# Shaping a minibinder for DinB, side chain by side chain

The target is the damage-inducible protein DinB from Mucilaginibacter: MENNQIKQQVNHAVEGFTSSASILNHWQGHRRLTRLVIEAFPEEELFNYAIGGMRPFAVMVHEMISIADAGIQDLFHNTSTPLAELSHHSGKCFACTKEEVLNLWDDVTHKIDTLWPLVPQQRFHEMMLAFGKFEGITSDLVLYWIDNEIHHRGQGYVYLRSLEIEPPAFWARY

The starting design is a 77-residue minibinder: SKIKKKIDDLIKALANSGGDEKVLDAADKEIAEIQALTAELPDGDDEDDKEKKVEKAAFKVAADALKEAVKAMKAAQ

This is the structural model for those sequences.
């Protein structure tokens, strides 16, 4: 009797290492911390400060927003937004103020919260062609979107410390 | 808040709908109610506070995304 219940519990655990809900919580925790890093920049430096030929942090944030927004839309709709559309070849201003940057960040955060639970679980295991170029298992491509945000947040930490501004605690995503 | 709970409950219902036409039709009505309630919230430009502005914006984004999601789910039927 108990052995059959133990086998079923073990088989369930072997079928899943983690859940899509756990990955969502992970991503949103990181996004909350990245938001704090954006908030910590003085507005002038957010748009203009750069080290070693790297981009200003606002440009990195634009990339993060663009990838996440297209990513969650394509994940739910089972579509592939072309990479050229993400880059925005026009000279249009992405955001002219820190408040606008934070608002755009929050819009994507809310879209993720809303659409992620509606994604069929099977889709995370299927092949996806992200942005018309990057083929892979959907769950792996989602991790790339998350990794991109974490990577650039780390560059933001370097920028803040070089400006002698104390960045948010790295554990503030909990 | 009442609106947040309505949004969260609707997301749950849609996630479990299996594309059921009755669930999707009910969702359209619930989204319209959420949009109406959100429109009645104070804008953030009054003297009250920025928290109300942020909360209203979040509900608008969620309701818009849900409306498009329901449209897509109906089309997949």
């Amino acid at each position: 009797m108990e052995n059959n219940q133990i086998k079923q519990q073990v088989n369930h655990a072997v079928e899943g290492f983690t859940s899509s809900a756990s990955i969502l919580n992970h991503w949103q925790g990181h996004r909350r911390l990245t938001r704090l890093v954006i908030e910590a920049f003085p507005e002038e430096e957010l748009f203009n400060y750069a080290i070693g030929g790297m981009r200003p942090f606002a440009v990195m944030v634009h990339e993060m927003i663009s990838i996440a927004d297209a990513g969650i839309q394509d994940l739910f709709h089972n579509t592939s937004t072309p990479l050229a559309e993400l880059s925005h070849h026009s000279g249009k201003c992405f955001a002219c103020t820190k408040e606008e940057v934070l608002n755009l960040w929050d819009d994507v955060t809310h879209k993720i919260d809303t659409l992620w639970p509606l994604v069929p679980q099977q889709r995370f295991h299927e092949m996806m062609l992200a942005f018309g170029k990057f083929e892979g298992i959907t769950s792996d491509l989602v991790l790339y979107w998350i990794d991109n945000e974490i990577h650039h947040r780390g560059q933001g930490y370097v920028y803040l410390r070089s400006l002698e501004i104390e960045p948010p605690a790295f554990w503030a995503r909990y | 808040s009442k609106i947040k709970k309505k949004i969260d409950d609707l997301i749950k219902a849609l996630a479990n709908s299996g594309g059921d036409e009755k669930v999707l039709d009910a969702a359209d009505k619930e989204i319209a109610e959420i949009q109406a309630l959100t429109a009645e919230l104070p804008d953030g430009d009054d003297e009250d506070d920025k928290e109300k502005k942020v909360e209203k914006a979040a509900f608008k984004v969620a309701a818009d995304a849900l409306k498009e999601a329901v449209k897509a789910m109906k089309a997949a039927q």

The site is a helical surface of DinB. It has an acidic stretch (Glu99, Asp106, Asp107) with Asn103 and Arg35 nearby, a middle formed by His110, Lys111, Asp113 and Thr114, and a more hydrophobic region with Leu115, Pro117, Leu118 and Phe76, next to His77.

The binder meets it mostly with helix 3. At the start, binder Lys53 forms a salt bridge with target Glu99, while binder Ala58, Val61, Ala65, Leu66 and Ala69 lie along the surface. From helix 1, binder Ile11 rests on target Thr114 and Pro117.

All structures and binding outcomes here are computed predictions, not measurements. Each candidate is made from, and compared with, the best design so far, called the template.

1. Q: For predicted binding to DinB, is V61Y an upgrade or a downgrade? A: A large downgrade. Binder Val61, on helix 3, fits against target Asp107 and His110. With tyrosine there, the complex cannot be modelled reliably, so there are no new contacts to read. The ring is probably too bulky for a space that suits valine. The template keeps Val61.

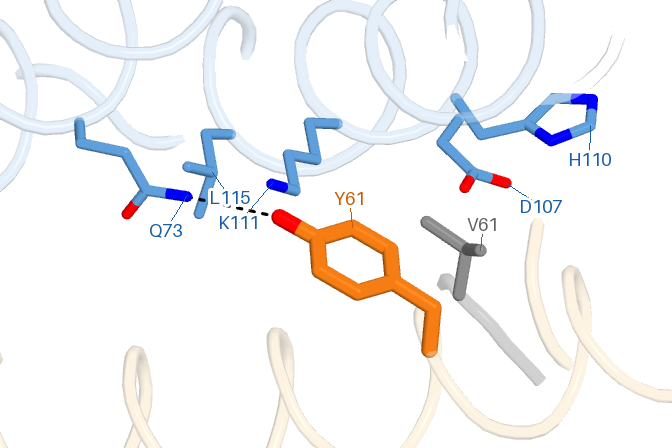
V61Y, with the old side chain in gray, the new one in orange and target residues, including Asp107, His110 and Lys111, in blue. In every panel, a dashed line is a polar contact in that particular model; the text goes by what most predictions agree on, which may be fewer bonds.

2. Q: Any predicted binding penalty from A58H+A72Y? A: Yes, a penalty. On helix 3, binder His58 lies against target His110, as the alanine did. Binder Ala72 only grazes target Phe76 and His77, whereas Tyr72 presses on both and hydrogen-bonds to the His77 backbone. These contacts don't explain the loss, and neither mutation can be blamed alone. Both are dropped.

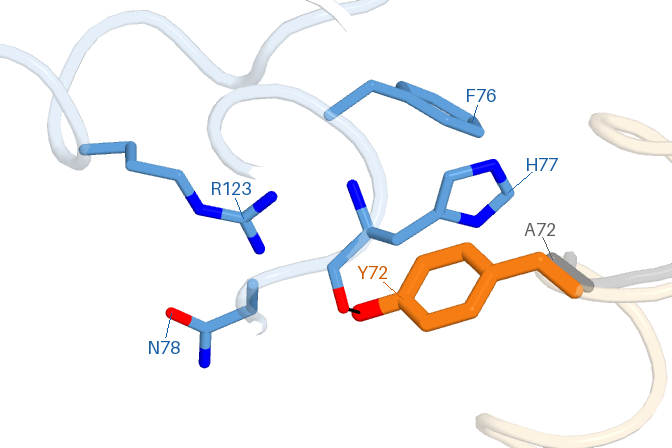
A72Y beside target Phe76, His77, Asn78 and Arg123.

3. Q: Could A65R+A69G cost the binder some of its modelled grip? A: Yes, the predicted grip loosens greatly. In the template, binder Ala65 nestles against target Thr114 and Leu115, and binder Ala69 against target Phe76. The candidate has no trustworthy bound structure. Arginine may crowd a close, nonpolar contact, while glycine removes a methyl group and tends to destabilize helices; either or both could be responsible. The template stands.

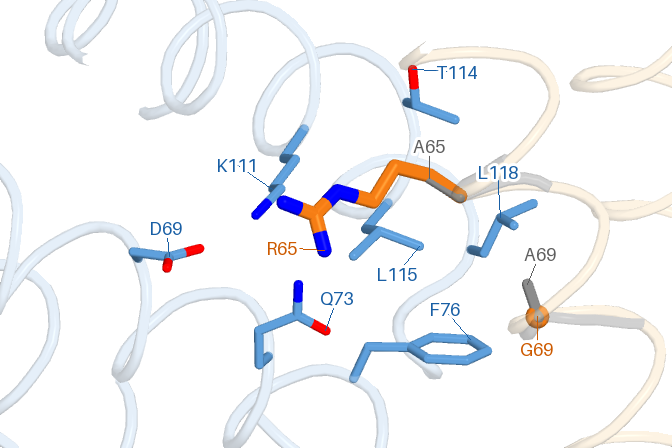
A65R+A69G laid onto the template's pose, near target Phe76, Thr114 and Leu115.

4. Q: Following I11Q+A15K, how does the binder compare with the template? A: It is predicted to bind worse. On helix 1, binder Gln11 trades isoleucine's packing against target Thr114 and Pro117 for hydrogen bonds to the backbone of target Asp113 and Thr114. Binder Lys15, like the alanine, hardly reaches target Pro117 and Leu118. Lost hydrophobic packing is a plausible cause, though the lysine may contribute. Neither mutation is kept.

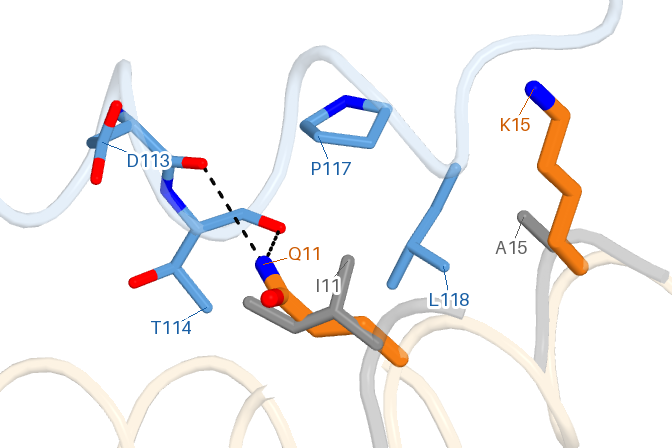
I11Q+A15K with target Asp113, Thr114, Pro117 and Leu118.

5. Q: Does A62R lose or gain predicted affinity relative to the template? A: It gains predicted affinity. Binder Ala62, on helix 3, only brushes target Thr114. Arginine hydrogen-bonds to that threonine and also lies against target His110. Its long aliphatic stem and polar tip appear to use surface that alanine is too short to reach. This candidate becomes the template.

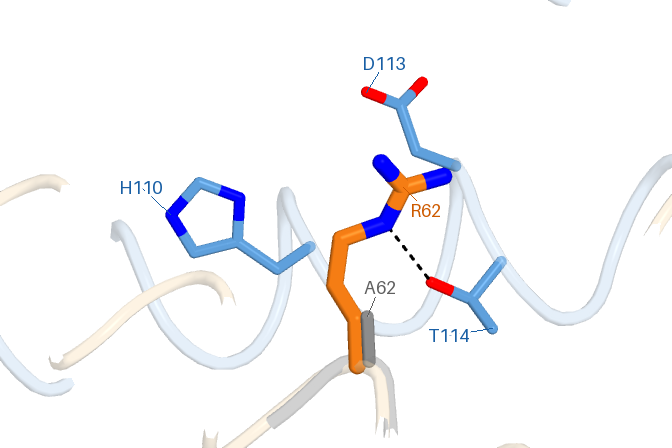
A62R with target His110, Asp113 and Thr114.

6. Q: In computed binding, is V54R+A57R an upgrade or a downgrade? A: An upgrade. Neither binder Val54 nor Ala57, both on helix 3, has a lasting contact with DinB. The new Arg57 leans on target Asn103 and forms a salt bridge with target Asp107. Binder Arg54 lands near target Arg35, a potentially repulsive pairing, and binder Val61 loses its contact with target His110. The salt bridge into the acidic stretch is an attractive explanation, but the gain belongs to the pair. Both mutations join the template.

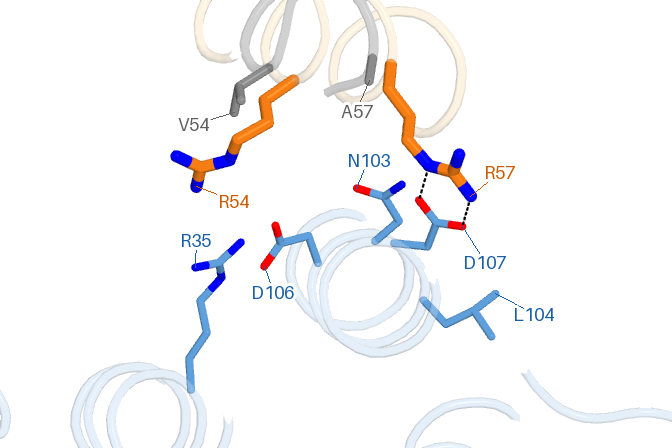
V54R+A57R with target Arg35, Asn103, Asp106 and Asp107.

7. Q: Is a binding penalty expected from R57A+R62S? A: Yes, there is a predicted penalty. Binder Ala57 gives up the contacts with target Asn103 and Asp107. Binder Ser62 still hydrogen-bonds to target Thr114 but no longer covers His110. Elsewhere, binder Val61 regains target His110, and binder Leu14 slips off target Leu118. Shortening two long side chains probably costs useful contact, in unknown shares. The template keeps both arginines.

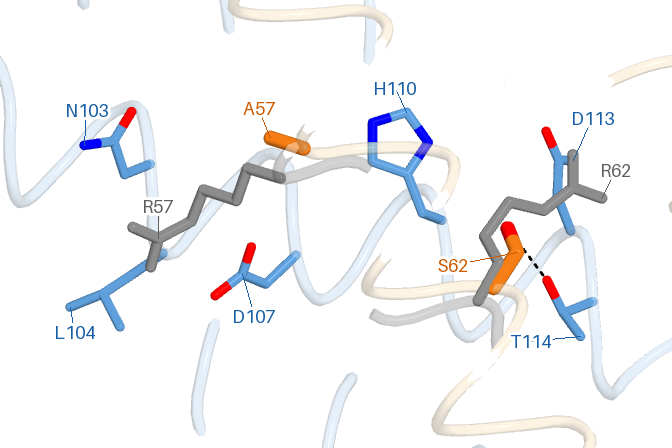
R57A+R62S with target Asn103, Asp107, His110 and Thr114.

8. Q: Could A15I cost the binder some of its predicted grip? A: No, the modelled grip stays about as before. Binder Ala15 sits just within reach of target Pro117 and Leu118, and isoleucine settles against the proline. The two nonpolar side chains suit each other, but this contact seems too peripheral to matter. Ala15 stays.

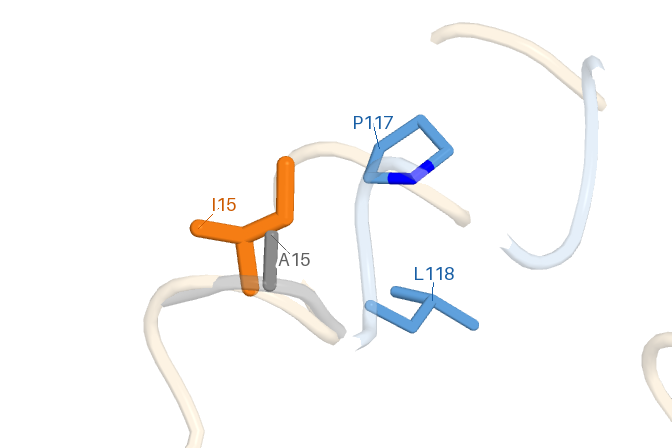
A15I beside target Pro117 and Leu118.

9. Q: With L14R+R62N, how does binding compare with the template's? A: It is computed to be worse. Binder Leu14, on helix 1, makes a hydrophobic contact with target Leu118 that arginine all but loses. Binder Asn62 keeps the hydrogen bond to target Thr114 but not the packing against His110. Binder Ala15, Val61 and Ala65 pick up contacts with target Pro117, His110 and Thr114 respectively, apparently too little to compensate. Either mutation could cause the decline, and neither is carried forward.

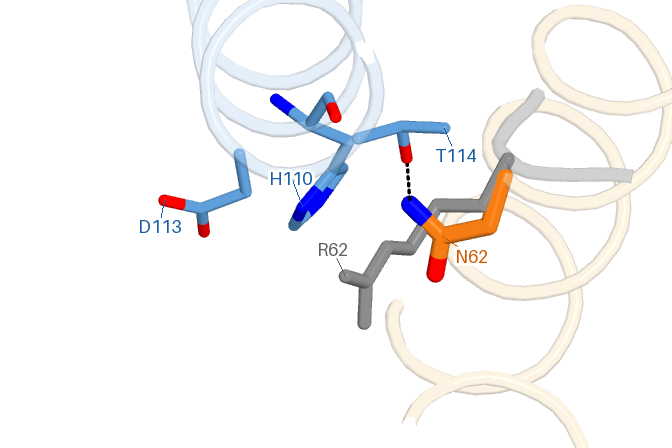
R62N with target His110, Asp113 and Thr114.

10. Q: Does the R62M candidate lose or gain computed affinity? A: Neither, to any clear degree. Binder Met62 stays against target His110 but lacks arginine's hydrogen bond to target Thr114. Serine and asparagine do the reverse, and both appear in poorer candidates, albeit alongside other mutations. Together, this suggests that reaching His110 with a long side chain matters more than the hydrogen bond or the charge. The template retains Arg62.

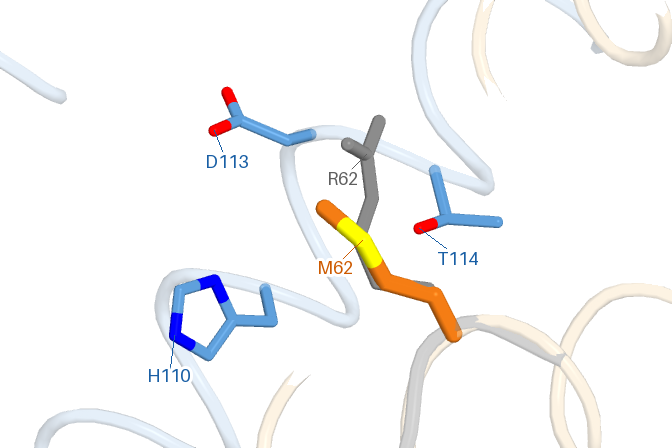
R62M with target His110, Asp113 and Thr114.

11. Q: For modelled binding, is E68D+A72S an upgrade or a downgrade? A: Neither; it's a sideways move. On helix 3, binder residue 68 only skims target His77, whether it is glutamate or the shorter aspartate. Binder Ser72 adds a hydrogen bond to that histidine, which may merely replace one made with water. The template is unchanged.

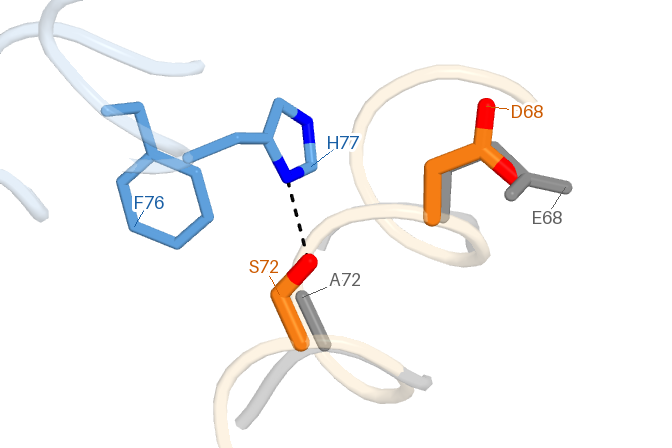
E68D+A72S beside target Phe76 and His77.

12. Q: Any computed binding penalty from A72Q? A: None to speak of, and no bonus either. Binder Gln72 lies against target Phe76 and His77, which alanine scarcely meets. As with tyrosine and serine, extra contact here comes without improvement, suggesting that this position contributes little. Ala72 stays.

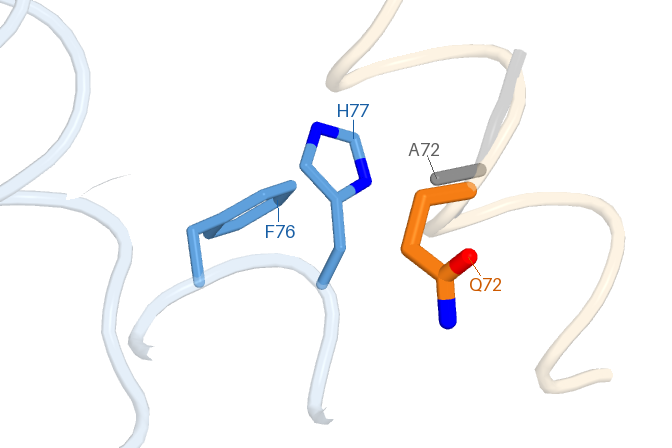
A72Q beside target Phe76 and His77.

13. Q: Could L14I loosen the binder's expected grip on DinB? A: No, the predicted grip is much the same. Binder Ile14 rests on target Leu118, just as leucine does. The contact seems to accept a hydrophobic side chain of this size wherever it branches. The template keeps Leu14.

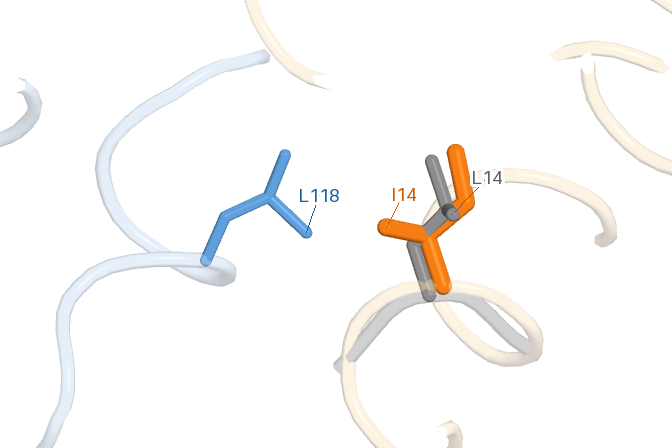
L14I beside target Leu118.

14. Q: Following L66W+A72T, how does the binder measure up to the template? A: It is predicted to bind far worse. Binder Trp66, on helix 3, contacts target Thr114 as leucine does. Binder Thr72 gains packing against target Phe76 and His77, plus a hydrogen bond to the latter. Meanwhile, binder Ile11 loses its contact with target Thr114. Since position 72 tolerates serine and glutamine, the likelier culprit is the bulky tryptophan disturbing the fit around Thr114, but no candidate tests it alone. Both mutations are dropped.

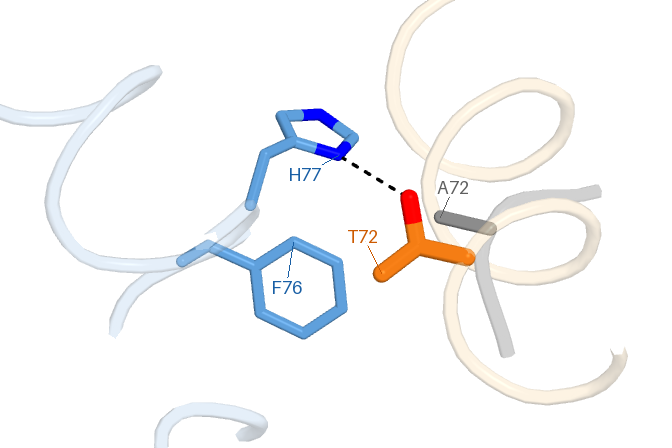
A72T beside target Phe76 and His77.

15. Q: Relative to the template, does A69E lose or gain modelled affinity? A: It loses a great deal of predicted affinity. Binder Ala69 sets its methyl group against target Phe76, and with glutamate no dependable binding arrangement emerges. A larger, charged side chain probably fits poorly against this hydrophobic patch, where it would have to shed its water. Ala69 stays.

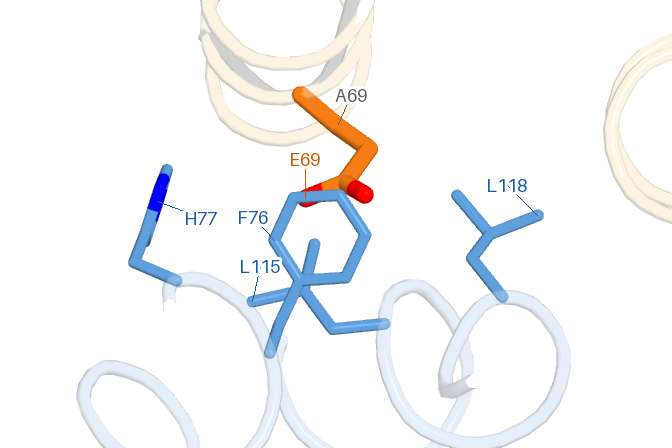
A69E laid onto the template's pose, near target Phe76, His77, Leu115 and Leu118.

The best design overall is candidate 6, which carries V54R+A57R+A62R relative to the start. It is predicted to bind far better than the starting design, and its interface is modelled with confidence.

Its sequence is: SKIKKKIDDLIKALANSGGDEKVLDAADKEIAEIQALTAELPDGDDEDDKEKKREKRAFKVRADALKEAVKAMKAAQ

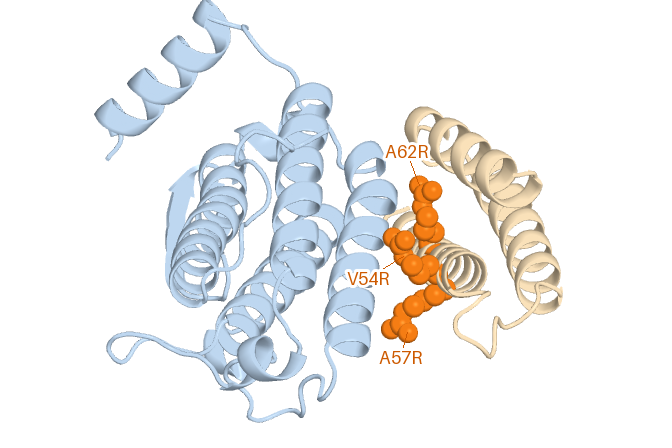
The final complex, with DinB in pale blue, the binder in pale orange and the side chains that differ from the start as orange spheres.

So what does DinB want from a binder? The predictions favor a closely fitting, nonpolar face on helix 3. Binder Ala58 meets target His110, Val61 meets target Asp107 and Lys111, Ala65 meets target Leu115, Leu66 meets target Thr114, and Ala69 and Met73 meet target Phe76. Helix 1 adds hydrophobic support, with binder Ile11 on target Thr114 and Pro117, and leucine or isoleucine at position 14 on target Leu118.

Around that core, the predictions favor reach: arginine or methionine at binder position 62 to cover target His110, and the Arg54 and Arg57 pair, of which Arg57 forms the salt bridge with target Asp107. Extra contact from binder positions 15 and 72 brings no predicted benefit.

The clearest things to avoid in the binder are a large ring at position 61 and an acidic side chain at 69. With less certainty, because they come in paired mutations, the predictions also disfavor bulk at 58, 65 and 66, glycine at 69, short polar residues at 62, and polar or charged replacements at 11 and 14.